The target is a carrier domain-containing protein from Chloroflexota.

Target sequence: MDYRESLRNYIQNDLLANQAGVNIGYDDDLLLSGLLNSLSVMRLVSHIQEYYRIEVPVEDVIIENFATVQALADYLKQRGI

Starting antibody Fv, with heavy (HC) and light (LC) chains each numbered sequentially: VH: QVQLVQSGAEVKKPGSSVKVSCKASGYDFENHLIHWVRQAPGQGLEWMGWIDPELNLEQYNEKFKGRVTITADKSTSTAYMELSSLRSEDTAVYYCARLNDQSNYWGQGTTVTVSS VL: DIQMTQSPSSLSASVGDRVTITCKASQNIGNFLAWYQQKPGKAPKSLISSGSNLQSGVPSRFSGSGSGTDFTLTISSLQPEDFATYFCQQELLILGTFGQGTKVEIK

Structure prediction before any mutation:
Amino acid sequence: MDYRESLRNYIQNDLLANQAGVNIGYDDDLLLSGLLNSLSVMRLVSHIQEYYRIEVPVEDVIIENFATVQALADYLKQRGI
Amino acid sequence: QVQLVQSGAEVKKPGSSVKVSCKASGYDFENHLIHWVRQAPGQGLEWMGWIDPELNLEQYNEKFKGRVTITADKSTSTAYMELSSLRSEDTAVYYCARLNDQSNYWGQGTTVTVSS
Amino acid sequence: DIQMTQSPSSLSASVGDRVTITCKASQNIGNFLAWYQQKPGKAPKSLISSGSNLQSGVPSRFSGSGSGTDFTLTISSLQPEDFATYFCQQELLILGTFGQGTKVEIK
Repeated sequence: MDYRESLRNYIQNDLLANQAGVNIGYDDDLLLSGLLNSLSVMRLVSHIQEYYRIEVPVEDVIIENFATVQALADYLKQRGI
Repeated sequence: QVQLVQSGAEVKKPGSSVKVSCKASGYDFENHLIHWVRQAPGQGLEWMGWIDPELNLEQYNEKFKGRVTITADKSTSTAYMELSSLRSEDTAVYYCARLNDQSNYWGQGTTVTVSS
Repeated sequence: DIQMTQSPSSLSASVGDRVTITCKASQNIGNFLAWYQQKPGKAPKSLISSGSNLQSGVPSRFSGSGSGTDFTLTISSLQPEDFATYFCQQELLILGTFGQGTKVEIK
């Protein structure tokens, strides 16, 4: 399953809905760019848990897993979903 | 212009509870986490937990789980921290703070003294 | 969990000295590190965010550097008002992890 488009749509259209003209690519930085702050990261975690029916441990909320849409998709693939 | 104003100092007996308030102004209360951090005399800063005021989601430091409750009232833009079953080692200054954003803001602190 | 370790735990310095304080993270936190100054009886004051971004109203003698796991706060020429305790804090995780602090005292 390719998670990238589902994740991109959520981040772009829900989390960043109030930012005009934002189009994110799969490799665009979400954390160091400042696009996502701690609040939006936690809401993203909540969405992932609900939509994909998994638990996301706090220790998994790291740059390696959350920096880009591609990284998030890779994380979900590693979790076997 | 962002301000976090906390309730006044408290003197408590062991076994009782304390509830500290934190009134926020100068920003959209629902759009930022509120953290609670304490500092015992002569010690460093110890994170207690946070709350998402919009979704009423909270997370606690495991050390305090079962004794701490963090709540928020959106209508008054006020967060609360309640610590129960107080012990002498809970004597500390308790801060609310808006952390892990582009800018960080701290309340003035609330001294809680637990003594018999 | 991310552990933040400051060094040194205390130091003595004179007005005009260059002071360097380090903070190590137990894992890569990118540039997500803040520095605070705290004086007795006062709330912490933000100095640096994102590793190197000087906060509004903070004198230019303060600077932050580093990324990944190793970070440094530098005071280029210590002033009388700089005698305080300094803390680092990682900004990446929602848990709010602080270094143990570095006390800067008058020599």

All structures here are models, and every gain, loss or retention of binding is computed, not measured.

The first variant applies LC Gly30Ile/Phe32His to the starting design, which serves as the template. In CDR-L1, Gly30 only grazes target Ile63, while Phe32 lies against target Leu31, Leu32 and Ile63. Predicted binding is reduced. Ile30 reaches target Leu32, but His32 makes no lasting contact. A smaller, more polar ring probably suits this aliphatic patch less well.

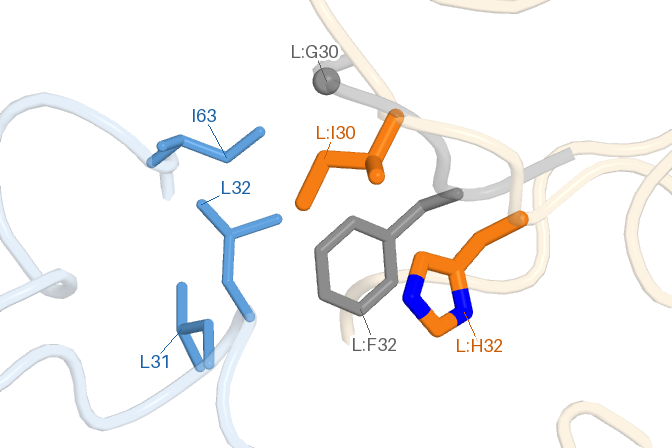
LC Gly30Ile/Phe32His beside target Leu31, Leu32 and Ile63, with old side chains gray, new ones orange and target residues blue. These views use one predicted model apiece and draw its polar contacts as dashes; only those that persist from model to model count as bonds in the text.

HC His32Tyr/Leu33Trp alters CDR-H1, where His32 brushes target Leu39 and Leu33 rests against it. The variant is predicted to bind more weakly. The complex cannot be modelled reliably, so the new contacts are unknown, although the large indole may be hard to accommodate at HC 33.

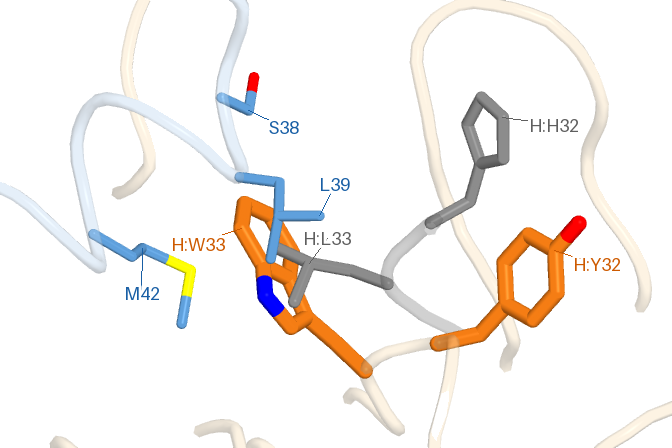
HC His32Tyr/Leu33Trp with target Ser38, Leu39 and Met42.

In HC Asn31Asp with LC Ile29Val, the original residues have only slight contact with target Leu39 and Ile63, respectively. Predicted binding is essentially unchanged, and the template is kept. The replacements touch the same residues just as lightly, as suits conservative changes at the margin of an interface.

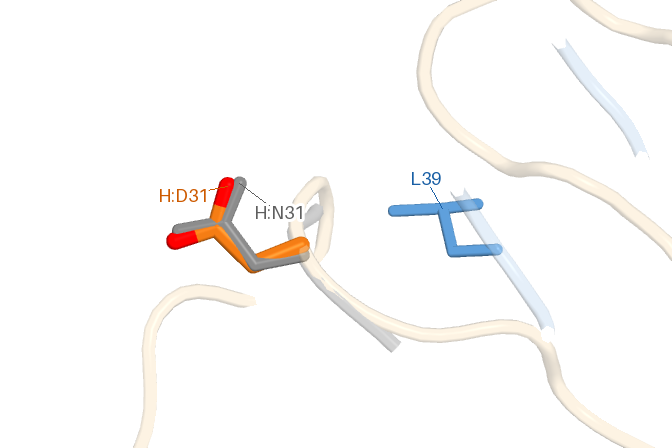
HC Asn31Asp with target Leu39.

Next comes HC Glu30Thr/Asp101Glu. Glu30 hydrogen-bonds through its backbone to target Arg43, and Asp101, in CDR-H3, just reaches target Asn37 and Ser38. Predicted binding is improved, and this variant becomes the template. Thr30 retains the backbone bond. Glu101 lies against Asn37 and hydrogen-bonds to both the side chain and backbone of Ser38, while HC Leu57 gains contact with target Ser46. The extra methylene of glutamate plausibly brings the carboxylate within bonding range, though neither change is tested alone.

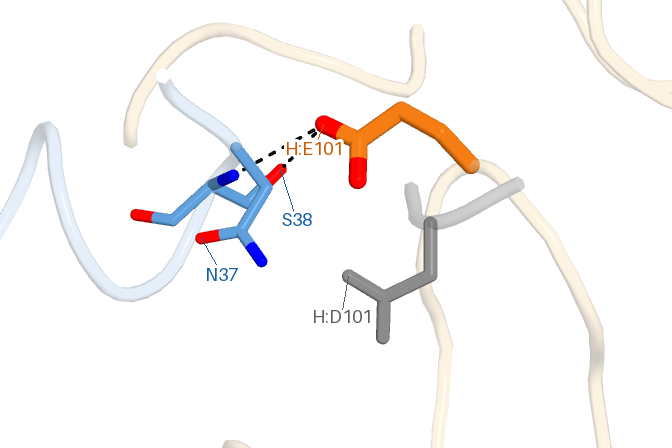
HC Asp101Glu with target Asn37 and Ser38.

HC Asp52Gly is paired with LC Leu93Gln. Asp52 contacts target Leu39 and forms a salt bridge with Arg43, while Leu93 sits against target Val61 and Ile62. This variant comes out far behind in the prediction. No dependable binding arrangement emerges. Deleting the carboxylate or placing an amide against hydrophobic residues could each be responsible.

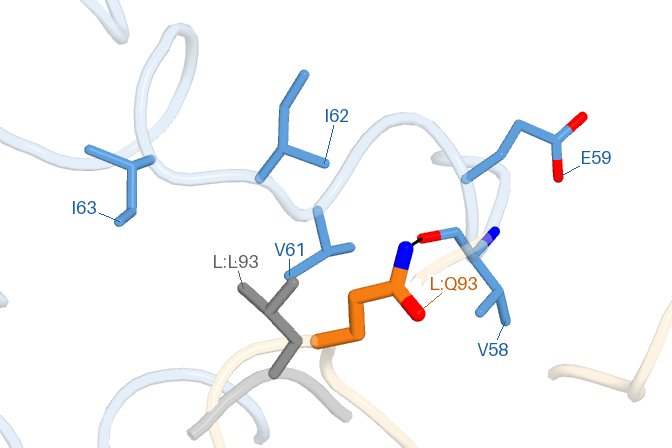
LC Leu93Gln with target Val58, Glu59, Val61, Ile62 and Ile63.

HC Leu33Val/Glu101Ile replaces a leucine now touching target Ser38, Leu39 and Met42, along with the glutamate bonded to Ser38. Predicted binding is sharply reduced. Val33 retains only Leu39, Ile101 has no persistent partner, and the bond from HC Thr30 to target Arg43 disappears. An isoleucine side chain cannot accept hydrogen bonds, which likely explains part of the loss.

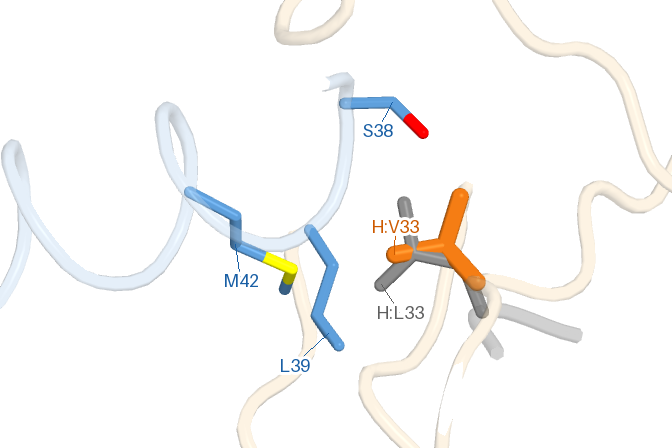
HC Leu33Val with target Ser38, Leu39 and Met42.

The next variant combines HC Thr30Arg with LC Phe32Leu/Leu93His/Leu95Met. Thr30 bonds to target Arg43, Phe32 covers target Leu31 and Leu32, Leu93 meets Val61 and Ile62, and Leu95 meets Val58. It is expected to be a weaker binder. Arg30 only skims Arg43, LC Leu32 misses target Leu31, and His93 moves to target Asn37 and Ser38. Met95 preserves its contact, and LC Leu92 picks up target Ile62. Adjacent positive charges and poorer hydrophobic coverage are both plausible causes.

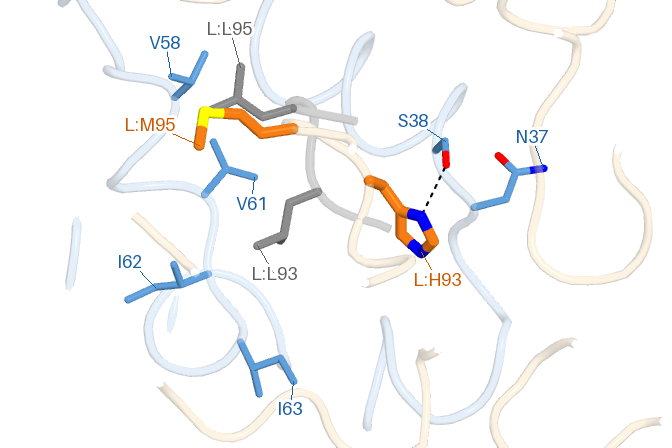
LC Leu93His/Leu95Met with target Asn37, Ser38, Val58, Val61, Ile62 and Ile63.

HC His32Tyr/Leu33Gly returns to the histidine that brushes target Leu39 and the leucine that touches Ser38, Leu39 and Met42. The variant is predicted to bind more tightly and becomes the template. Tyr32 and Gly33 have only marginal contact with Leu39, but other residues engage. HC Trp50 reaches target Leu39, LC Ile94 reaches target Val41, and the backbone of LC Leu93 bonds to target Ser38. Removing the side chain may let the target settle closer. Tyr32 also accompanied Trp33, so the contrast points to position 33, although the templates differ.

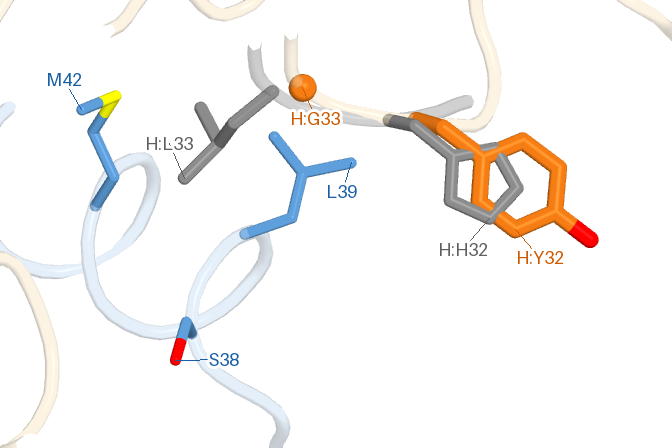
HC His32Tyr/Leu33Gly with target Ser38, Leu39 and Met42.

In HC Gly33Lys with LC Leu92Met, the glycine starts at the edge of target Leu39 and the leucine against target Ile63. Predicted binding is reduced. Lys33 hydrogen-bonds to target Ser38, but Met92 makes no stable contact. HC Thr30 loses its bond to target Arg43, and HC Trp50 and Glu101 lose their packing with target Ser38 and Asn37, respectively. A long side chain at HC 33 may disturb more than its new bond repays.

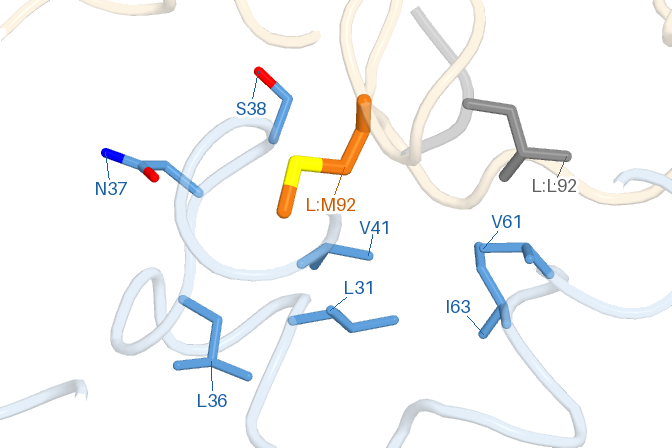
LC Leu92Met with target Leu31, Leu36, Asn37, Ser38, Val41, Val61 and Ile63.

HC Ser103Asp with LC Ile94Leu changes a serine with no regular target contact and an isoleucine set against target Val41, Met42 and Val61. The prediction is about level with the template, which is retained. Asp103 stays clear, and Leu94 keeps the same partners, although LC Leu93 loses target Val41 and its bond to Ser38. Either aliphatic isomer appears to serve at LC 94.

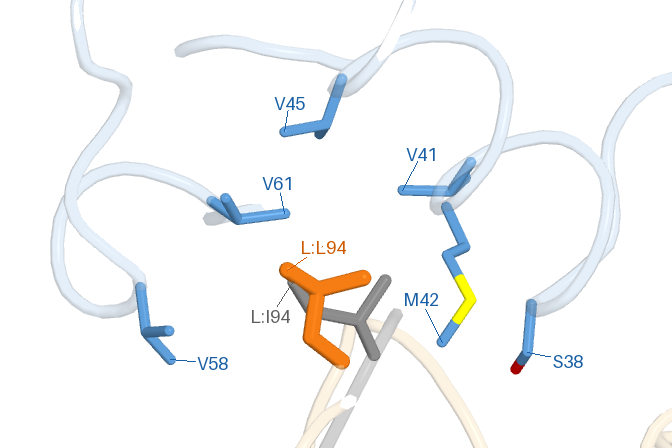
LC Ile94Leu with target Ser38, Val41, Met42, Val45, Val58 and Val61.

HC Leu55Val/Leu57Asp is combined with LC Gly30Leu/Leu92Ile. In CDR-H2, Leu55 lies along target Arg43, and Leu57 spans Met42, Arg43 and Ser46 on the same helix. Gly30 grazes target Ile63, which Leu92 contacts fully. The variant comes out behind in the prediction. Val55 loses contact, Asp57 trades its packing for a hydrogen bond to Ser46, and Ile92 only brushes target Leu31 and Ile63. Leu30 does engage target Leu32 and Ile63, but the nonpolar contact lost elsewhere probably outweighs this.

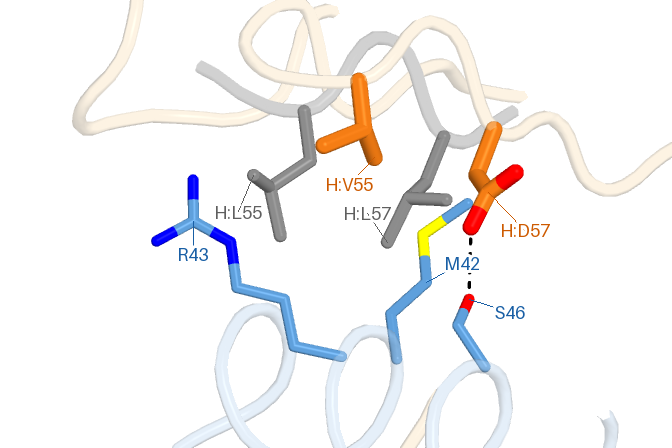
HC Leu55Val/Leu57Asp with target Met42, Arg43 and Ser46.

HC Tyr32Leu/Leu55Phe/Leu57Ile with LC Leu95Asp replaces the tyrosine near target Leu39, the leucines along the Arg43 helix and the leucine against target Val58. It is predicted to bind more weakly. Each new residue keeps its predecessor's partners, and HC Gln59 and LC Gln27 gain target Met42 and Ile63, respectively. However, HC Thr30 loses its bond to target Arg43, HC Glu101 loses target Asn37 and the Ser38 backbone, and HC Glu62 approaches the like-charged target Glu59. These shifts, and a carboxylate against Val58, may all contribute.

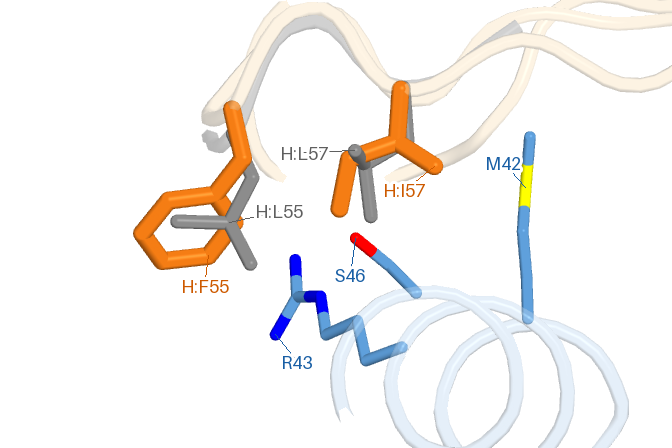
HC Leu55Phe/Leu57Ile with target Met42, Arg43 and Ser46.

In HC Glu54Gly/Leu55Asp/Ser103Gly with LC Asn31Ile, only Leu55 begins with substantial contact, against target Arg43. Glu54 skims that arginine, Asn31 skims target Leu32, and Ser103 has no consistent partner. Predicted binding is greatly reduced. Asp55 hardly reaches Arg43, the other new residues make no lasting contact, and LC Leu93 loses its bond to target Ser38. HC 55 seems more useful for packing along the arginine than for offering it an opposite charge.

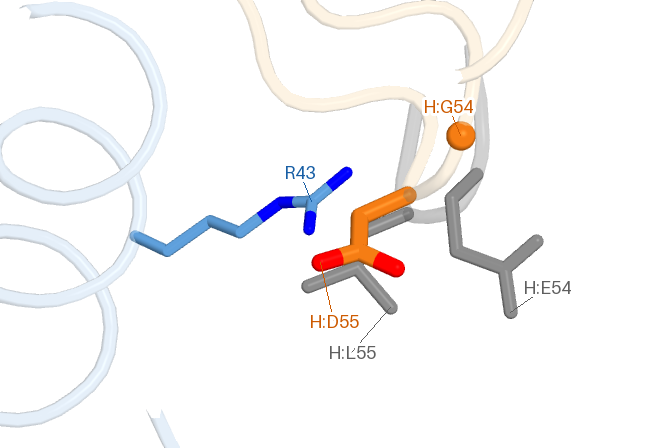
HC Glu54Gly/Leu55Asp with target Arg43.

HC Trp50Phe with LC Leu93Met alters two well-connected residues. Trp50 contacts target Ser38, Leu39 and Met42. Leu93 nestles among target Leu31, Val41, Val61 and Ile62 and bonds through its backbone to Ser38. The variant is expected to be a much weaker binder. Phe50 loses Ser38, Met93 keeps only Val61, and LC Ile94 loses target Val41 and Val61. Both replacements are hydrophobic, suggesting that size and shape matter here too.

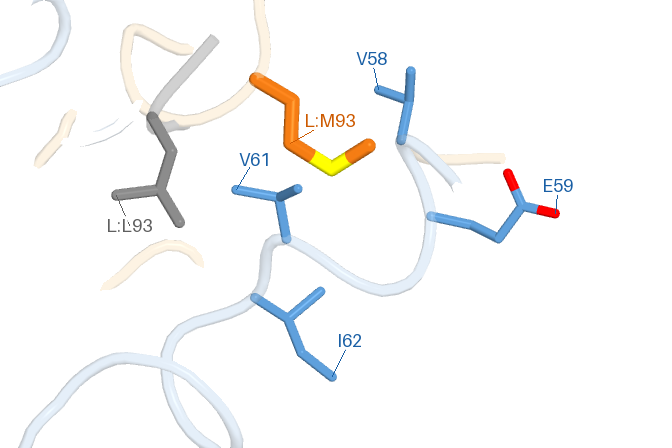
LC Leu93Met with target Val58, Glu59, Val61 and Ile62, the old binder being laid onto the new pose.

LC Leu93Met is next paired with HC Tyr32Arg, which replaces a light contact with target Leu39. Again the prediction puts the variant far behind. Arg32 finds no steady partner. Met93 touches target Leu31, Val61, Ile62 and Ile63, but lacks Val41 and the Ser38 bond. LC Leu92 and Ile94 gain target Leu32 and Ser38, respectively, while HC Leu57 loses target Met42 and Arg43, and HC Glu101 loses Asn37. The repeated loss implicates Met93, perhaps because it lacks leucine's branching, though it is never tested alone.

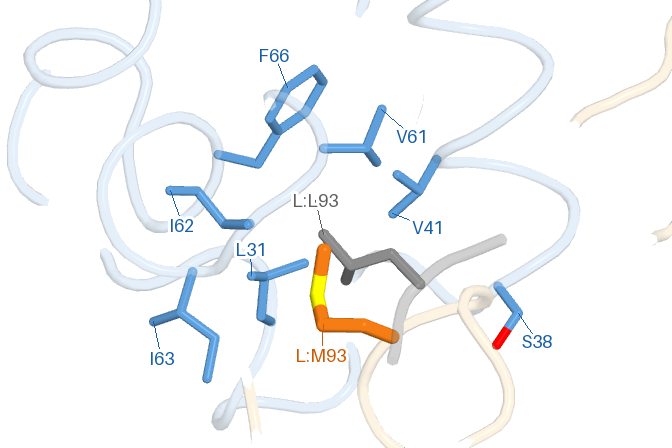
LC Leu93Met with target Leu31, Ser38, Val41, Val61, Ile62, Ile63 and Phe66.

HC Ser103Asp/Asn104Gly with LC Gly30Leu/Gly96Tyr changes residues with no sustained target contact, apart from Gly30 grazing Ile63. Predicted binding is improved, making this the template. Asp103 and Gly104 remain clear of the target. Leu30 covers target Leu31, Leu32 and Ile63, while Tyr96 both rests against target Ser38 and hydrogen-bonds to it. The LC changes are the likelier source of the gain, since they add contact without sacrificing a side chain. Leu30 also appeared in a variant predicted to be weaker, where accompanying changes may have masked a benefit.

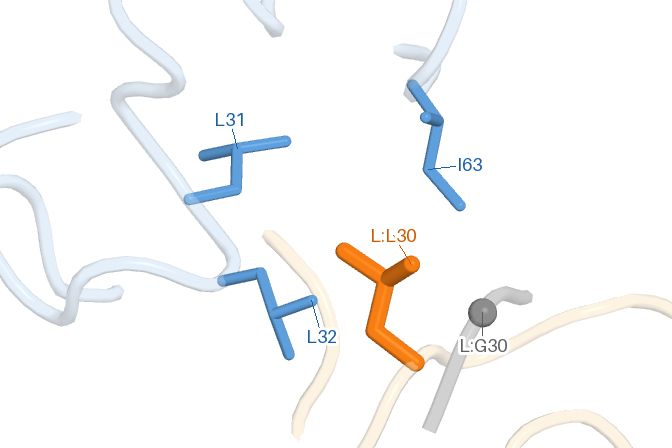
LC Gly30Leu with target Leu31, Leu32 and Ile63.

HC Glu54Asp is combined with LC Asn28Ser/Leu30Lys/Leu92Tyr. Glu54 skims target Arg43, Asn28 and Leu92 contact target Ile63, and Leu30 covers target Leu31, Leu32 and Ile63. The variant is predicted to bind much more weakly. Asp54 stays marginal, Ser28 loses contact, and Lys30 loses Leu31. Yet Tyr92 touches target Ile62 and Ile63 and bonds to the Ile63 backbone, and LC Phe32 gains Ile63. Lysine's charge may be costly on this hydrophobic patch, but the contacts do not fully explain so large a drop.

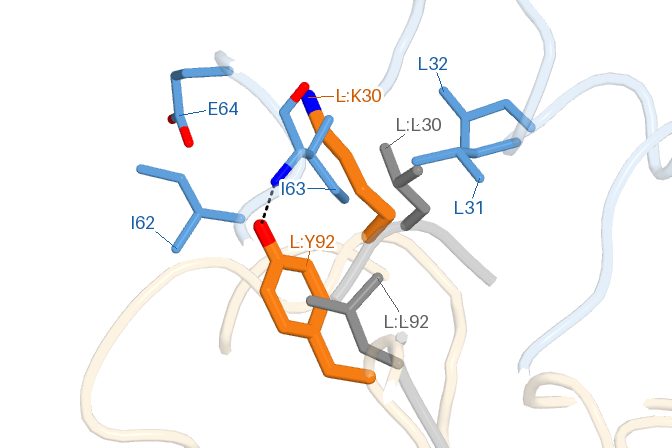
LC Leu30Lys/Leu92Tyr with target Leu31, Leu32, Ile62, Ile63 and Glu64.

The best design therefore carries HC Glu30Thr/His32Tyr/Leu33Gly/Asp101Glu/Ser103Asp/Asn104Gly and LC Gly30Leu/Gly96Tyr. It is predicted to bind far more tightly than the starting design, with a confidently modelled interface.

Final sequence: VH: QVQLVQSGAEVKKPGSSVKVSCKASGYDFTNYGIHWVRQAPGQGLEWMGWIDPELNLEQYNEKFKGRVTITADKSTSTAYMELSSLRSEDTAVYYCARLNEQDGYWGQGTTVTVSS VL: DIQMTQSPSSLSASVGDRVTITCKASQNILNFLAWYQQKPGKAPKSLISSGSNLQSGVPSRFSGSGSGTDFTLTISSLQPEDFATYFCQQELLILYTFGQGTKVEIK

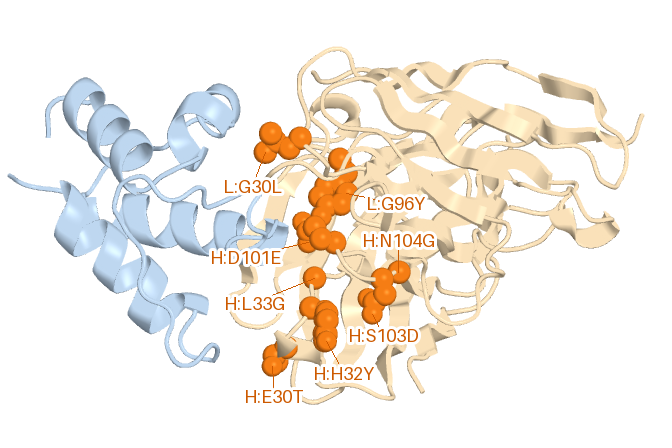
The final complex, with the target pale blue, the binder pale orange and side chains that differ from the start as orange spheres.

Against this target, the predictions favor hydrogen bonds around Ser38, flanked by closely fitted hydrophobic side chains. Target Ser38 is met by HC Glu101, LC Tyr96 and the backbones of LC Glu91 and Leu93. The helix bearing target Leu39, Met42, Arg43 and Ser46 takes a large aromatic at HC 50 and leucines at HC 55 and 57, with Arg43 held by HC Asp52 and the backbone of HC Thr30. Glycine is favored at HC 33, apparently leaving room for its neighbors.

The target's nonpolar surface, from Leu31 and Leu32 through Val41 to Val58, Val61, Ile62 and Ile63, is best matched by leucines at LC 30, 92, 93 and 95, phenylalanine at LC 32, and isoleucine or leucine at LC 94. Since changes always come in groups, these individual preferences remain inferences. The predictions argue against bulk at HC 33, shorter side chains at HC 55, removal of the carboxylates at HC 52 and 101, charged or polar replacements on the nonpolar surface, and even methionine in place of LC Leu93.